A minibinder for a bacterial thymidylate kinase

Near the end of the target chain sat a tryptophan, its broad indole ring met by a histidine and by isoleucines from the binder. The target was thymidylate kinase from a Geodermatophilaceae bacterium, and the binder was a 66-residue miniprotein.

Target sequence: MAIIGGDWGQPATEIASNDDGSTQAWPLIIAVDGVAPGIGKSTVATALAARLAERGFAVDHFREEDILTRPAYGAVAKQFRDIGRVEPRLLLEATASYLADSCCAGVDVVVVDSLLPFIPSLLAWGHDRRTIATFVQELTDVLRNTSSVLIYLDGPVEQALDRAVRREGETWLPWLIGRFAGAAEPVTDLASLCGHLKRRRQTTLPLLSAHGWNVVLVEDAQRRRTEEIVTLALDALRGPWRRR

Starting binder: MFNLSEDELYDNFPFSGSGLTPEERREYRRNPEAYRIYPRSGSSSKIAEFLEEGYTHEEIIDYILE

Folding the sequences together gives this model.
Amino acid sequence: MAIIGGDWGQPATEIASNDDGSTQAWPLIIAVDGVAPGIGKSTVATALAARLAERGFAVDHFREEDILTRPAYGAVAKQFRDIGRVEPRLLLEATASYLADSCCAGVDVVVVDSLLPFIPSLLAWGHDRRTIATFVQELTDVLRNTSSVLIYLDGPVEQALDRAVRREGETWLPWLIGRFAGAAEPVTDLASLCGHLKRRRQTTLPLLSAHGWNVVLVEDAQRRRTEEIVTLALDALRGPWRRR
Amino acid sequence: MFNLSEDELYDNFPFSGSGLTPEERREYRRNPEAYRIYPRSGSSSKIAEFLEEGYTHEEIIDYILE
Repeated sequence: MAIIGGDWGQPATEIASNDDGSTQAWPLIIAVDGVAPGIGKSTVATALAARLAERGFAVDHFREEDILTRPAYGAVAKQFRDIGRVEPRLLLEATASYLADSCCAGVDVVVVDSLLPFIPSLLAWGHDRRTIATFVQELTDVLRNTSSVLIYLDGPVEQALDRAVRREGETWLPWLIGRFAGAAEPVTDLASLCGHLKRRRQTTLPLLSAHGWNVVLVEDAQRRRTEEIVTLALDALRGPWRRR
Repeated sequence: MFNLSEDELYDNFPFSGSGLTPEERREYRRNPEAYRIYPRSGSSSKIAEFLEEGYTHEEIIDYILE
């Protein structure tokens, strides 16, 4: 802890690098989330992963699409393929398995684009607020051995969506809206999508705060340089790291 | 939406939008390893090496931010 020998309430403790499986370092987790598509999540995640890799760290840049191809999430992909939605327990089990795999592989840092804390996916699959709150509590427990930061990119939803439409083309927005066909609240057009995304923010941030997540809220993210946001994320990891 | 094919899986999963263009997403489906930064089998953790050498986590973050 402060560190290396570790003494602050550490006991017998210790910080032994040579213990069996119990001495393997758990990866740091940097999750990049945000209020809406187009807010800049992937640009920030890519920059974080690149900086860490340039400094020689072993980085898993876990892009959003990778949930369909990482071995630990194979059951998640299968369930979605089979029935069009995923039960929260399966996400929890897959995430725990992924972290163990990463630890065994010597991964220093996982940079996760968009997926954590899985609230957007659970909403799109029609899970209710109570189920999602229980899930966040359980996900917090799954992550208990890791040191993490979640960067939440905030800003005007309408501006972010406009940027995403310009990038993806005119067919993208109807496609995105269709992904909410299973959601408990109807999302059928741009106005209801904006309302959904704003309510999602109102649900997400307090829930993470209530469970003690290390969240860096980046206001007005679209007007900030990517380098500034990268610095904020890394600065938030200066606090004590969990080793076990 | 039962029993989706591999292509349908990517088209129907509720992604929030990645940084990949449509062309890059097609290439990703065919060769996901091309888009992965990932340690090789047998690598040791660089963070563990720093800590074993006596560096604090603040010093490691300073190194990253340089």

That tryptophan, the target's Trp241, belonged to a hydrophobic patch with Phe57 and Leu234, covered by the binder's third and fourth helices. The rest of the binder reached across the target's Asp60 to Arg70 and on to Phe80. All structures and binding changes here were computed by a model, not measured. Each round altered the working design, the best binder up to that point.

Round 1 was L51S/G54Y/H57S. The binder's Leu51 and Gly54 had only grazed the target, while His57 had hydrogen-bonded to the target backbone at Arg238 and Gly239 and rested against Trp241. Computed binding went down sharply. No reliable bound arrangement emerged, so blaming the loss of the histidine remained a guess.

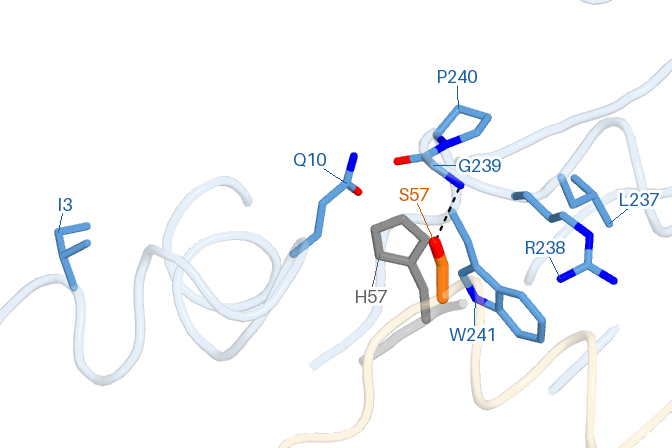
H57S near the target's Arg238 to Trp241, with the old side chain gray, the new one orange and target residues blue. The close-ups each come from a single predicted structure, whose polar contacts are dashed; a bond that most other predictions lack is treated as absent in the text.

Round 2 tried F15L/R25L/E66R. Phe15 had lain against the target's Glu64, Glu65 and Leu68, Arg25 had formed a salt bridge with Glu65, and Glu66 had brushed Arg55. Predicted binding was essentially unchanged. Leu15 moved to the target's Arg179, Leu25 still touched Glu65, and Arg66 made a backbone hydrogen bond to Arg55, perhaps offsetting the lost salt bridge.

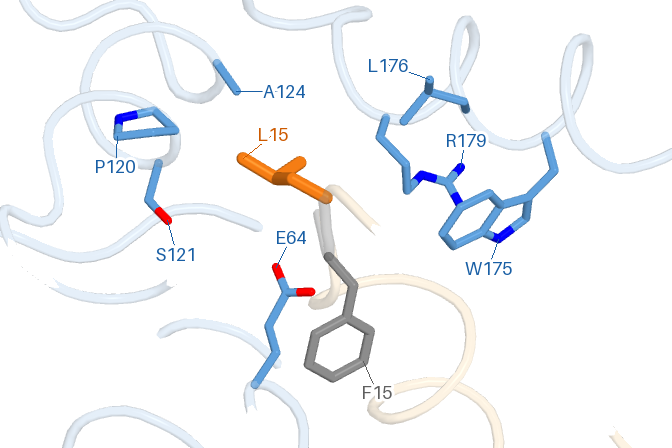
F15L with the target's Glu64, Trp175 and Arg179.

In round 3, Y10W/R36Y replaced a tyrosine touching the target's Leu68 and an arginine close to its like-charged Arg70. The pair was predicted to be tolerated, with no real gain. Trp10 spread onto the target's Glu65 and Thr69, and Tyr36 hydrogen-bonded to Arg70. These contacts looked helpful and did not explain the flat result.

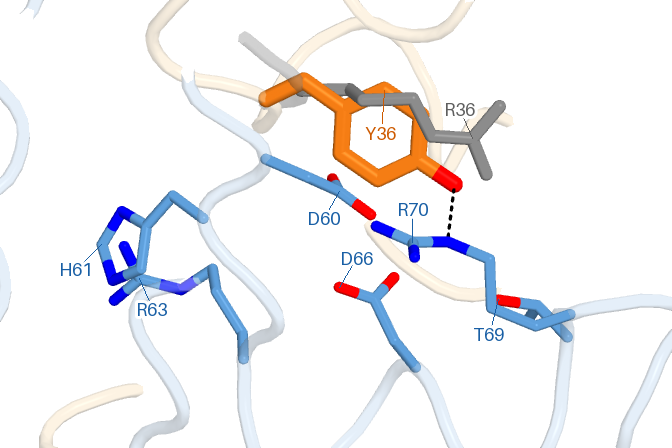
R36Y with the target's Asp66, Thr69 and Arg70.

Round 4, H57V/Y63E, changed the histidine beside the target's Trp241 and a tyrosine that had covered its Arg55 and Phe57. Predicted affinity decreased. Val57 still reached Trp241, but its side chain could not hydrogen-bond, and Glu63 hardly met Arg55. Losing both rings probably left the patch less well covered.

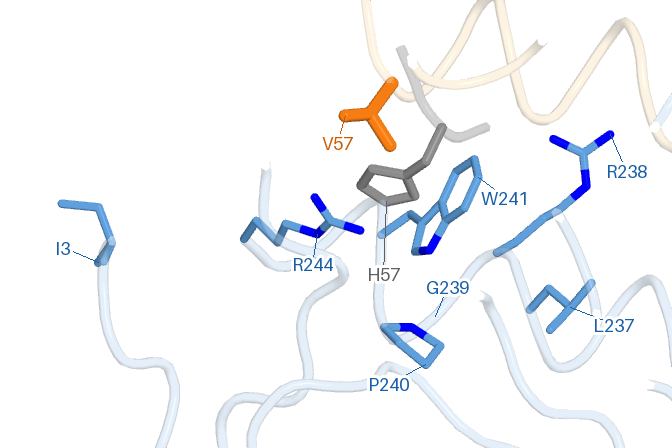
H57V with the target's Arg238, Gly239 and Trp241.

Round 5 brought I47F/I61Q. Ile47 had nestled among the target's Leu28, Phe57 and Trp241, and Ile61 against Leu234, Leu237 and Trp241. Predicted binding was far weaker, and the model could not place the binder with confidence. A bulky ring may have crowded the patch, or a polar amide may have suited it poorly.

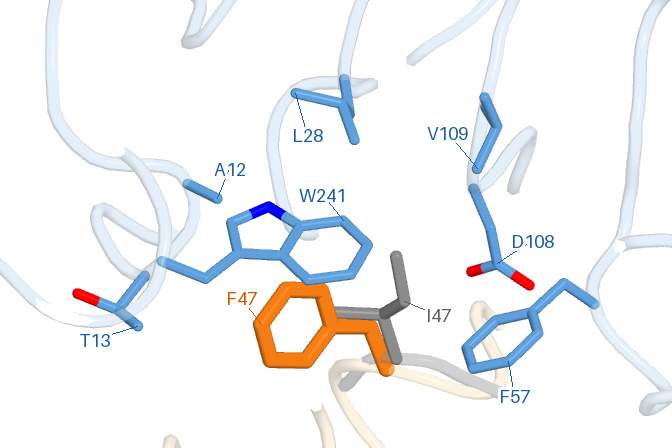
I47F with the target's Leu28, Phe57 and Trp241.

Round 6 combined L9M/R36Y/Y38T. Leu9 had touched the target's Leu68, Phe80 and Arg81, Arg36 had faced Arg70, and Tyr38 had leaned on Asp60. Computed binding went up greatly, and this became the working design. The flexible Met9 reached the target's Ala77, Thr38 hydrogen-bonded to Asp60, and Tyr36 hydrogen-bonded to Thr69 and the Arg70 backbone. Relief of charge repulsion may have helped, but R36Y had brought no gain alongside Y10W, so the credit belonged to the combination.

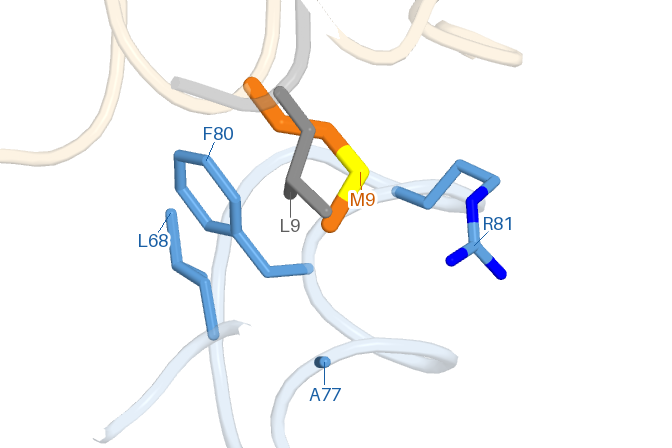
L9M with the target's Leu68, Ala77, Phe80 and Arg81.

Round 7 was S16F/K46L/H57F. Ser16 had made a backbone hydrogen bond to the target's Glu64, Lys46 had lain along Arg55 to Phe57, and His57 had held the loop before Trp241. Predicted binding was greatly reduced. Phe16 found the target's Ala124, Leu176 and Phe180, but Leu46 lost Arg55, and the binder's Phe57 shifted to Leu28 and Ser147. Apparently a ring alone could not replace the hydrogen-bonding histidine.

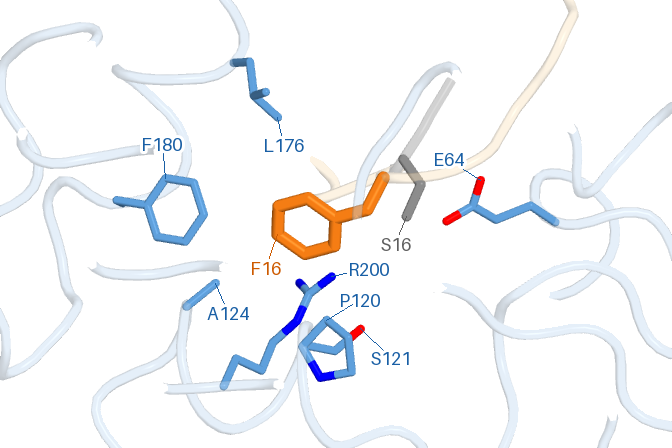
S16F with the target's Glu64, Ala124, Leu176 and Phe180.

Round 8, S16F/Y28R/K46L, repeated two of those substitutions and replaced Tyr28, which had hydrogen-bonded to the target's Asp66 and Thr69. Predicted affinity decreased, though less steeply. Phe16 found the same hydrophobic surface, while Arg28 merely touched the target's Glu65. The added packing seemingly could not pay for the contacts lost.

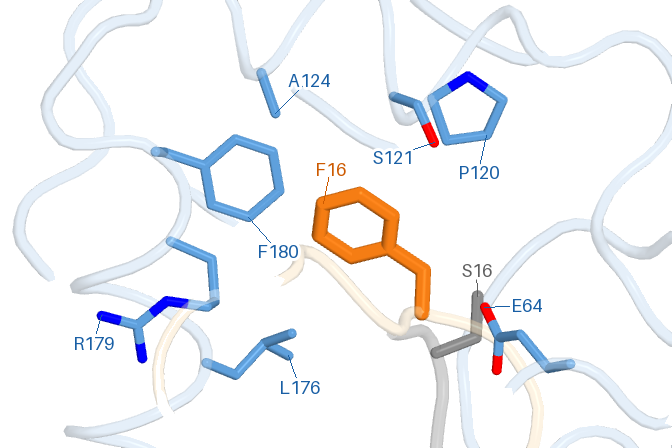
S16F with the target's Ala124, Leu176, Arg179 and Phe180.

In round 9, Y28F/Y36M/H57R changed both tyrosines bonded to the target's Thr69, along with the histidine by Trp241. The set was predicted to be very damaging. Phe28, lacking a hydroxyl, kept only the target's Glu65, and Met36 had no lasting partner. Arg57 touched Trp241 but bonded to the target's Ser147 instead of the loop. Lost hydrogen bonds were a plausible common cause.

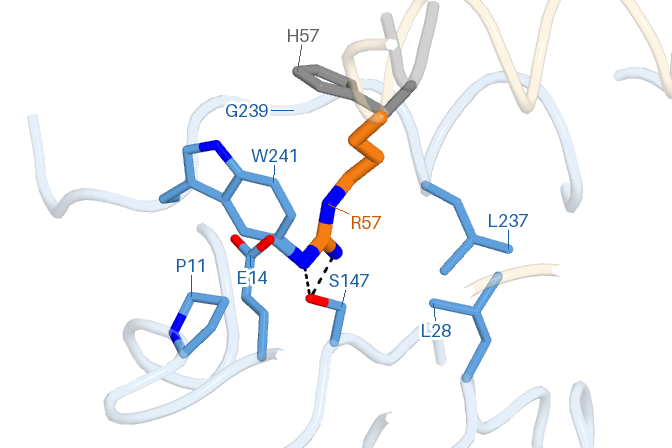
H57R with the target's Ser147, Gly239 and Trp241.

Round 10 tested F15I/Y36V, at the rings covering the target's Glu64, Glu65 and Leu68 and its Asp66 and Arg70. Computed binding fell steeply. Ile15 shifted toward the target's Ala124 and Phe180, Val36 lost steady contact, and neighboring binder residues gave up hydrogen bonds. Valine was probably too short and nonpolar for this spot.

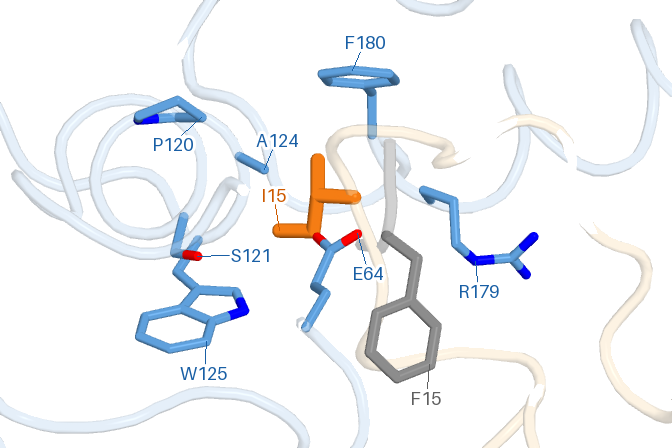
F15I with the target's Glu64, Ala124 and Phe180.

Round 11 made G19H/L20M in a binder loop, where Gly19 had skimmed the target's Ser42 and Leu20 its Arg63 and Glu65. Predicted affinity increased, and the pair entered the working design. His19 hydrogen-bonded to the target's Glu168 and lay against Trp172 and Trp175, while Met20 settled on Glu65. Histidine, both aromatic and polar, plausibly suited an acid beside tryptophans, although methionine may have contributed too.

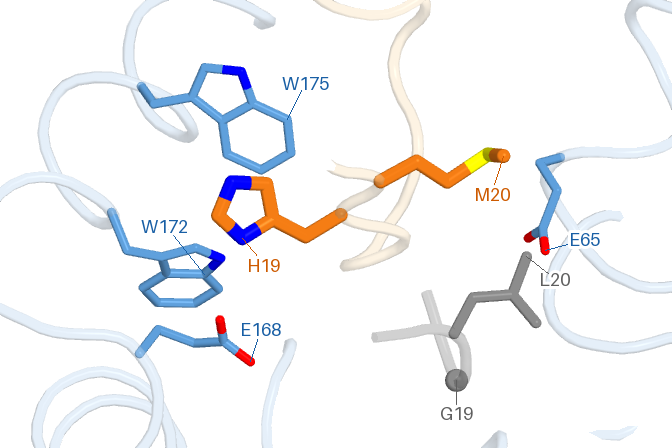
G19H/L20M with the target's Glu65, Glu168, Trp172 and Trp175, the old binder overlaid on the new pose.

Round 12 was S43I/S45G. Ser43 had scarcely reached the target's Ala58, and Ser45 had hydrogen-bonded to Asp108. Predicted binding was weaker. Ile43 found no regular partner and Gly45 lost the bond. Removing the hydroxyl, or loosening the loop with glycine, could have been responsible.

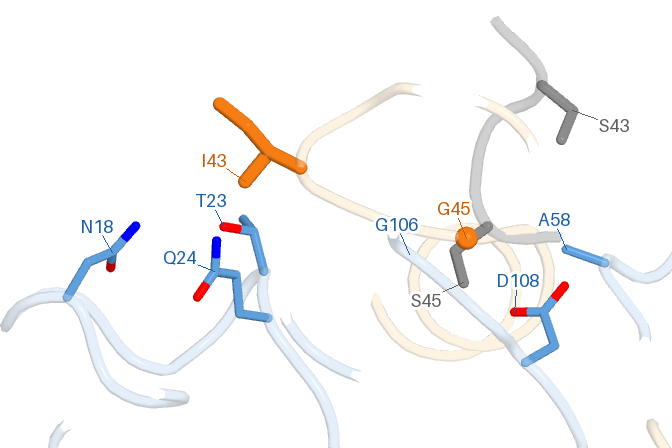
S43I/S45G with the target's Ala58, Gly106 and Asp108.

Round 13, M9L/T38Y, restored two starting residues. Met9 had been lying among the target's Leu68, Ala77, Phe80 and Arg81, while Thr38 by now only brushed Asp60. Computed binding went down a long way. Leu9 missed the target's Ala77, and Tyr38 returned to Asp60, local changes that hardly explained so large a drop. Since Tyr36 stayed, at least one of the other round 6 substitutions evidently mattered.

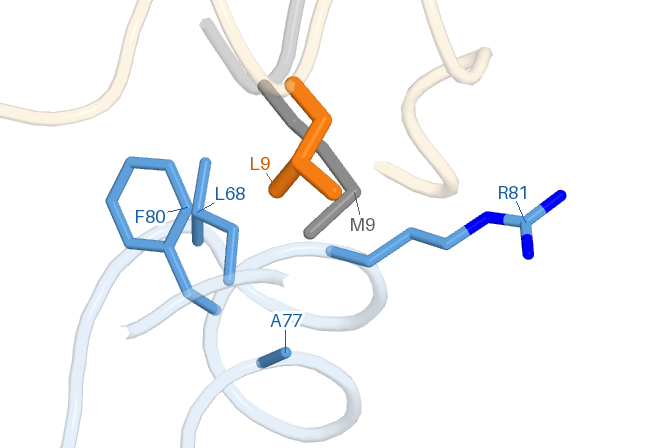
M9L with the target's Leu68, Ala77, Phe80 and Arg81.

Round 14 introduced P14G/H19G/Y36W. Pro14 had sat against the target's Ala124 and Trp125, His19 against Trp172 and Trp175, and Tyr36 across Asp66, Thr69 and Arg70. Predicted binding was reduced. Both glycines largely lost contact, and nearby backbone bonds to the target's Arg179 vanished, suggesting a slacker loop. Trp36 still bonded to Thr69 but lost tyrosine's bonds to the target backbone.

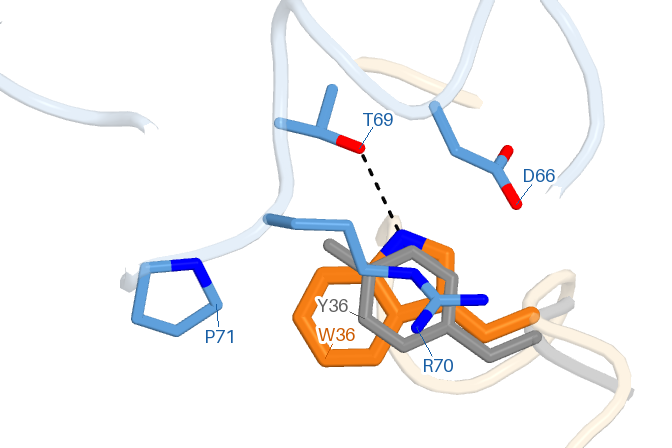
Y36W with the target's Asp66, Thr69, Arg70 and Pro71.

In round 15 came Y28Q/L65M/E66Q. Tyr28 had bonded to the target's Asp66 and Thr69, Leu65 had touched Thr231 and Leu234, and Glu66 now formed a salt bridge with Arg55. Predicted affinity decreased markedly. Met65 kept its partners, but Gln28 lost Thr69 and Gln66 lost the salt bridge. Position 66 had tolerated arginine in an earlier combination, making the missing tyrosine the likelier culprit.

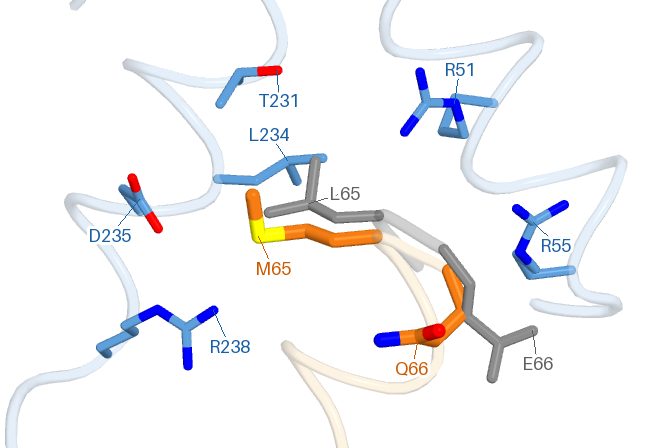
L65M/E66Q with the target's Arg55, Thr231, Leu234 and Asp235.

Round 16 was G17T/Y36R/H57M. Gly17 had bonded through its backbone to the target's Glu64, Tyr36 to Thr69 and Arg70, and His57 to Arg238 and Gly239. Predicted binding was much weaker. Thr17 added a hydrogen bond to Glu64 and Arg36 a salt bridge to the target's Asp60, but Arg36 again faced Arg70, and Met57 drifted to the target's Leu28. Repulsion and the abandoned loop probably outweighed the gains.

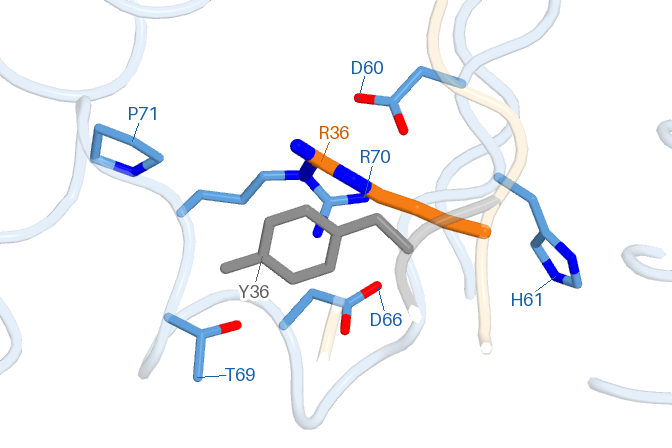
Y36R with the target's Asp60, Thr69 and Arg70.

Round 17, E6W/Y36E, replaced a glutamate salt-bridged to the target's Arg81 and the tyrosine lying over Thr69 and Arg70. Computed binding went down. Trp6 only skimmed the target's Leu68 and Thr69, and Glu36 hardly reached Arg70. An opposite charge apparently could not stand in for the ring, though the broken salt bridge may also have counted.

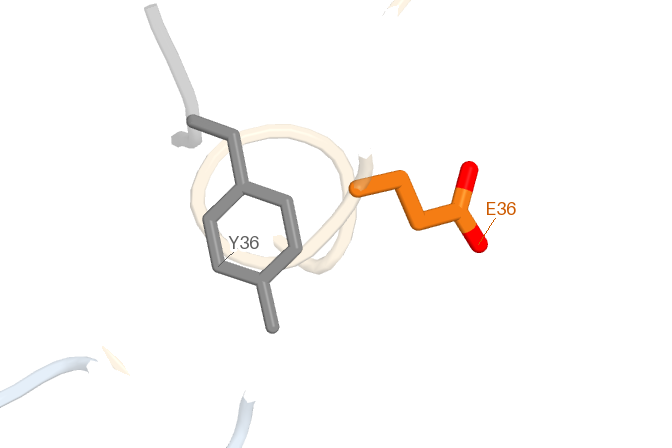
Y36E with the old binder overlaid on the new pose and no target residue near enough to draw.

The best design overall was the one from round 11, carrying L9M/G19H/L20M/R36Y/Y38T. Its interface was modelled with confidence, and its predicted binding was far stronger than the starting binder's.

Final binder: MFNLSEDEMYDNFPFSGSHMTPEERREYRRNPEAYYITPRSGSSSKIAEFLEEGYTHEEIIDYILE

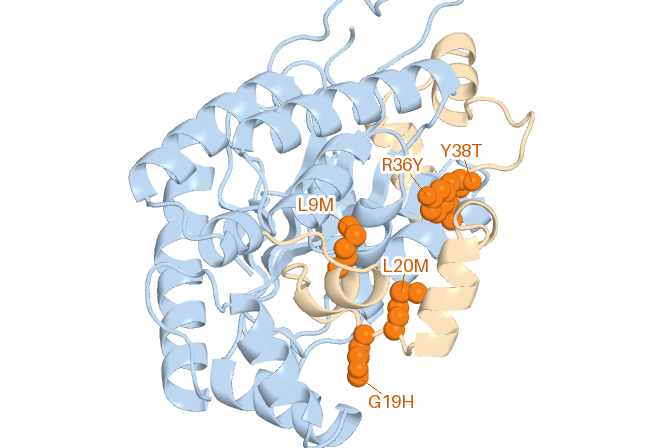
The whole final complex, with the target pale blue, the binder pale orange and side chains differing from the start as orange spheres.

What, then, did this target want? With the caution that substitutions always came in groups, the predictions favored aliphatic side chains at binder positions 47 and 61, against the target's Phe57 and Trp241 patch, and histidine at 57, bonding to the adjacent backbone. Around the target's Asp66, Thr69 and Arg70, they favored tyrosines at binder positions 28 and 36, supplying both a ring and a hydroxyl. They also favored the pairing of Met9, near the target's Ala77, with a small polar Thr38, and that of His19, by the target's Glu168 and tryptophans, with Met20.

The predictions argued against charged or aliphatic residues at binder position 36, glycine in place of contacting loop residues, and giving up existing hydrogen bonds for extra hydrophobic bulk.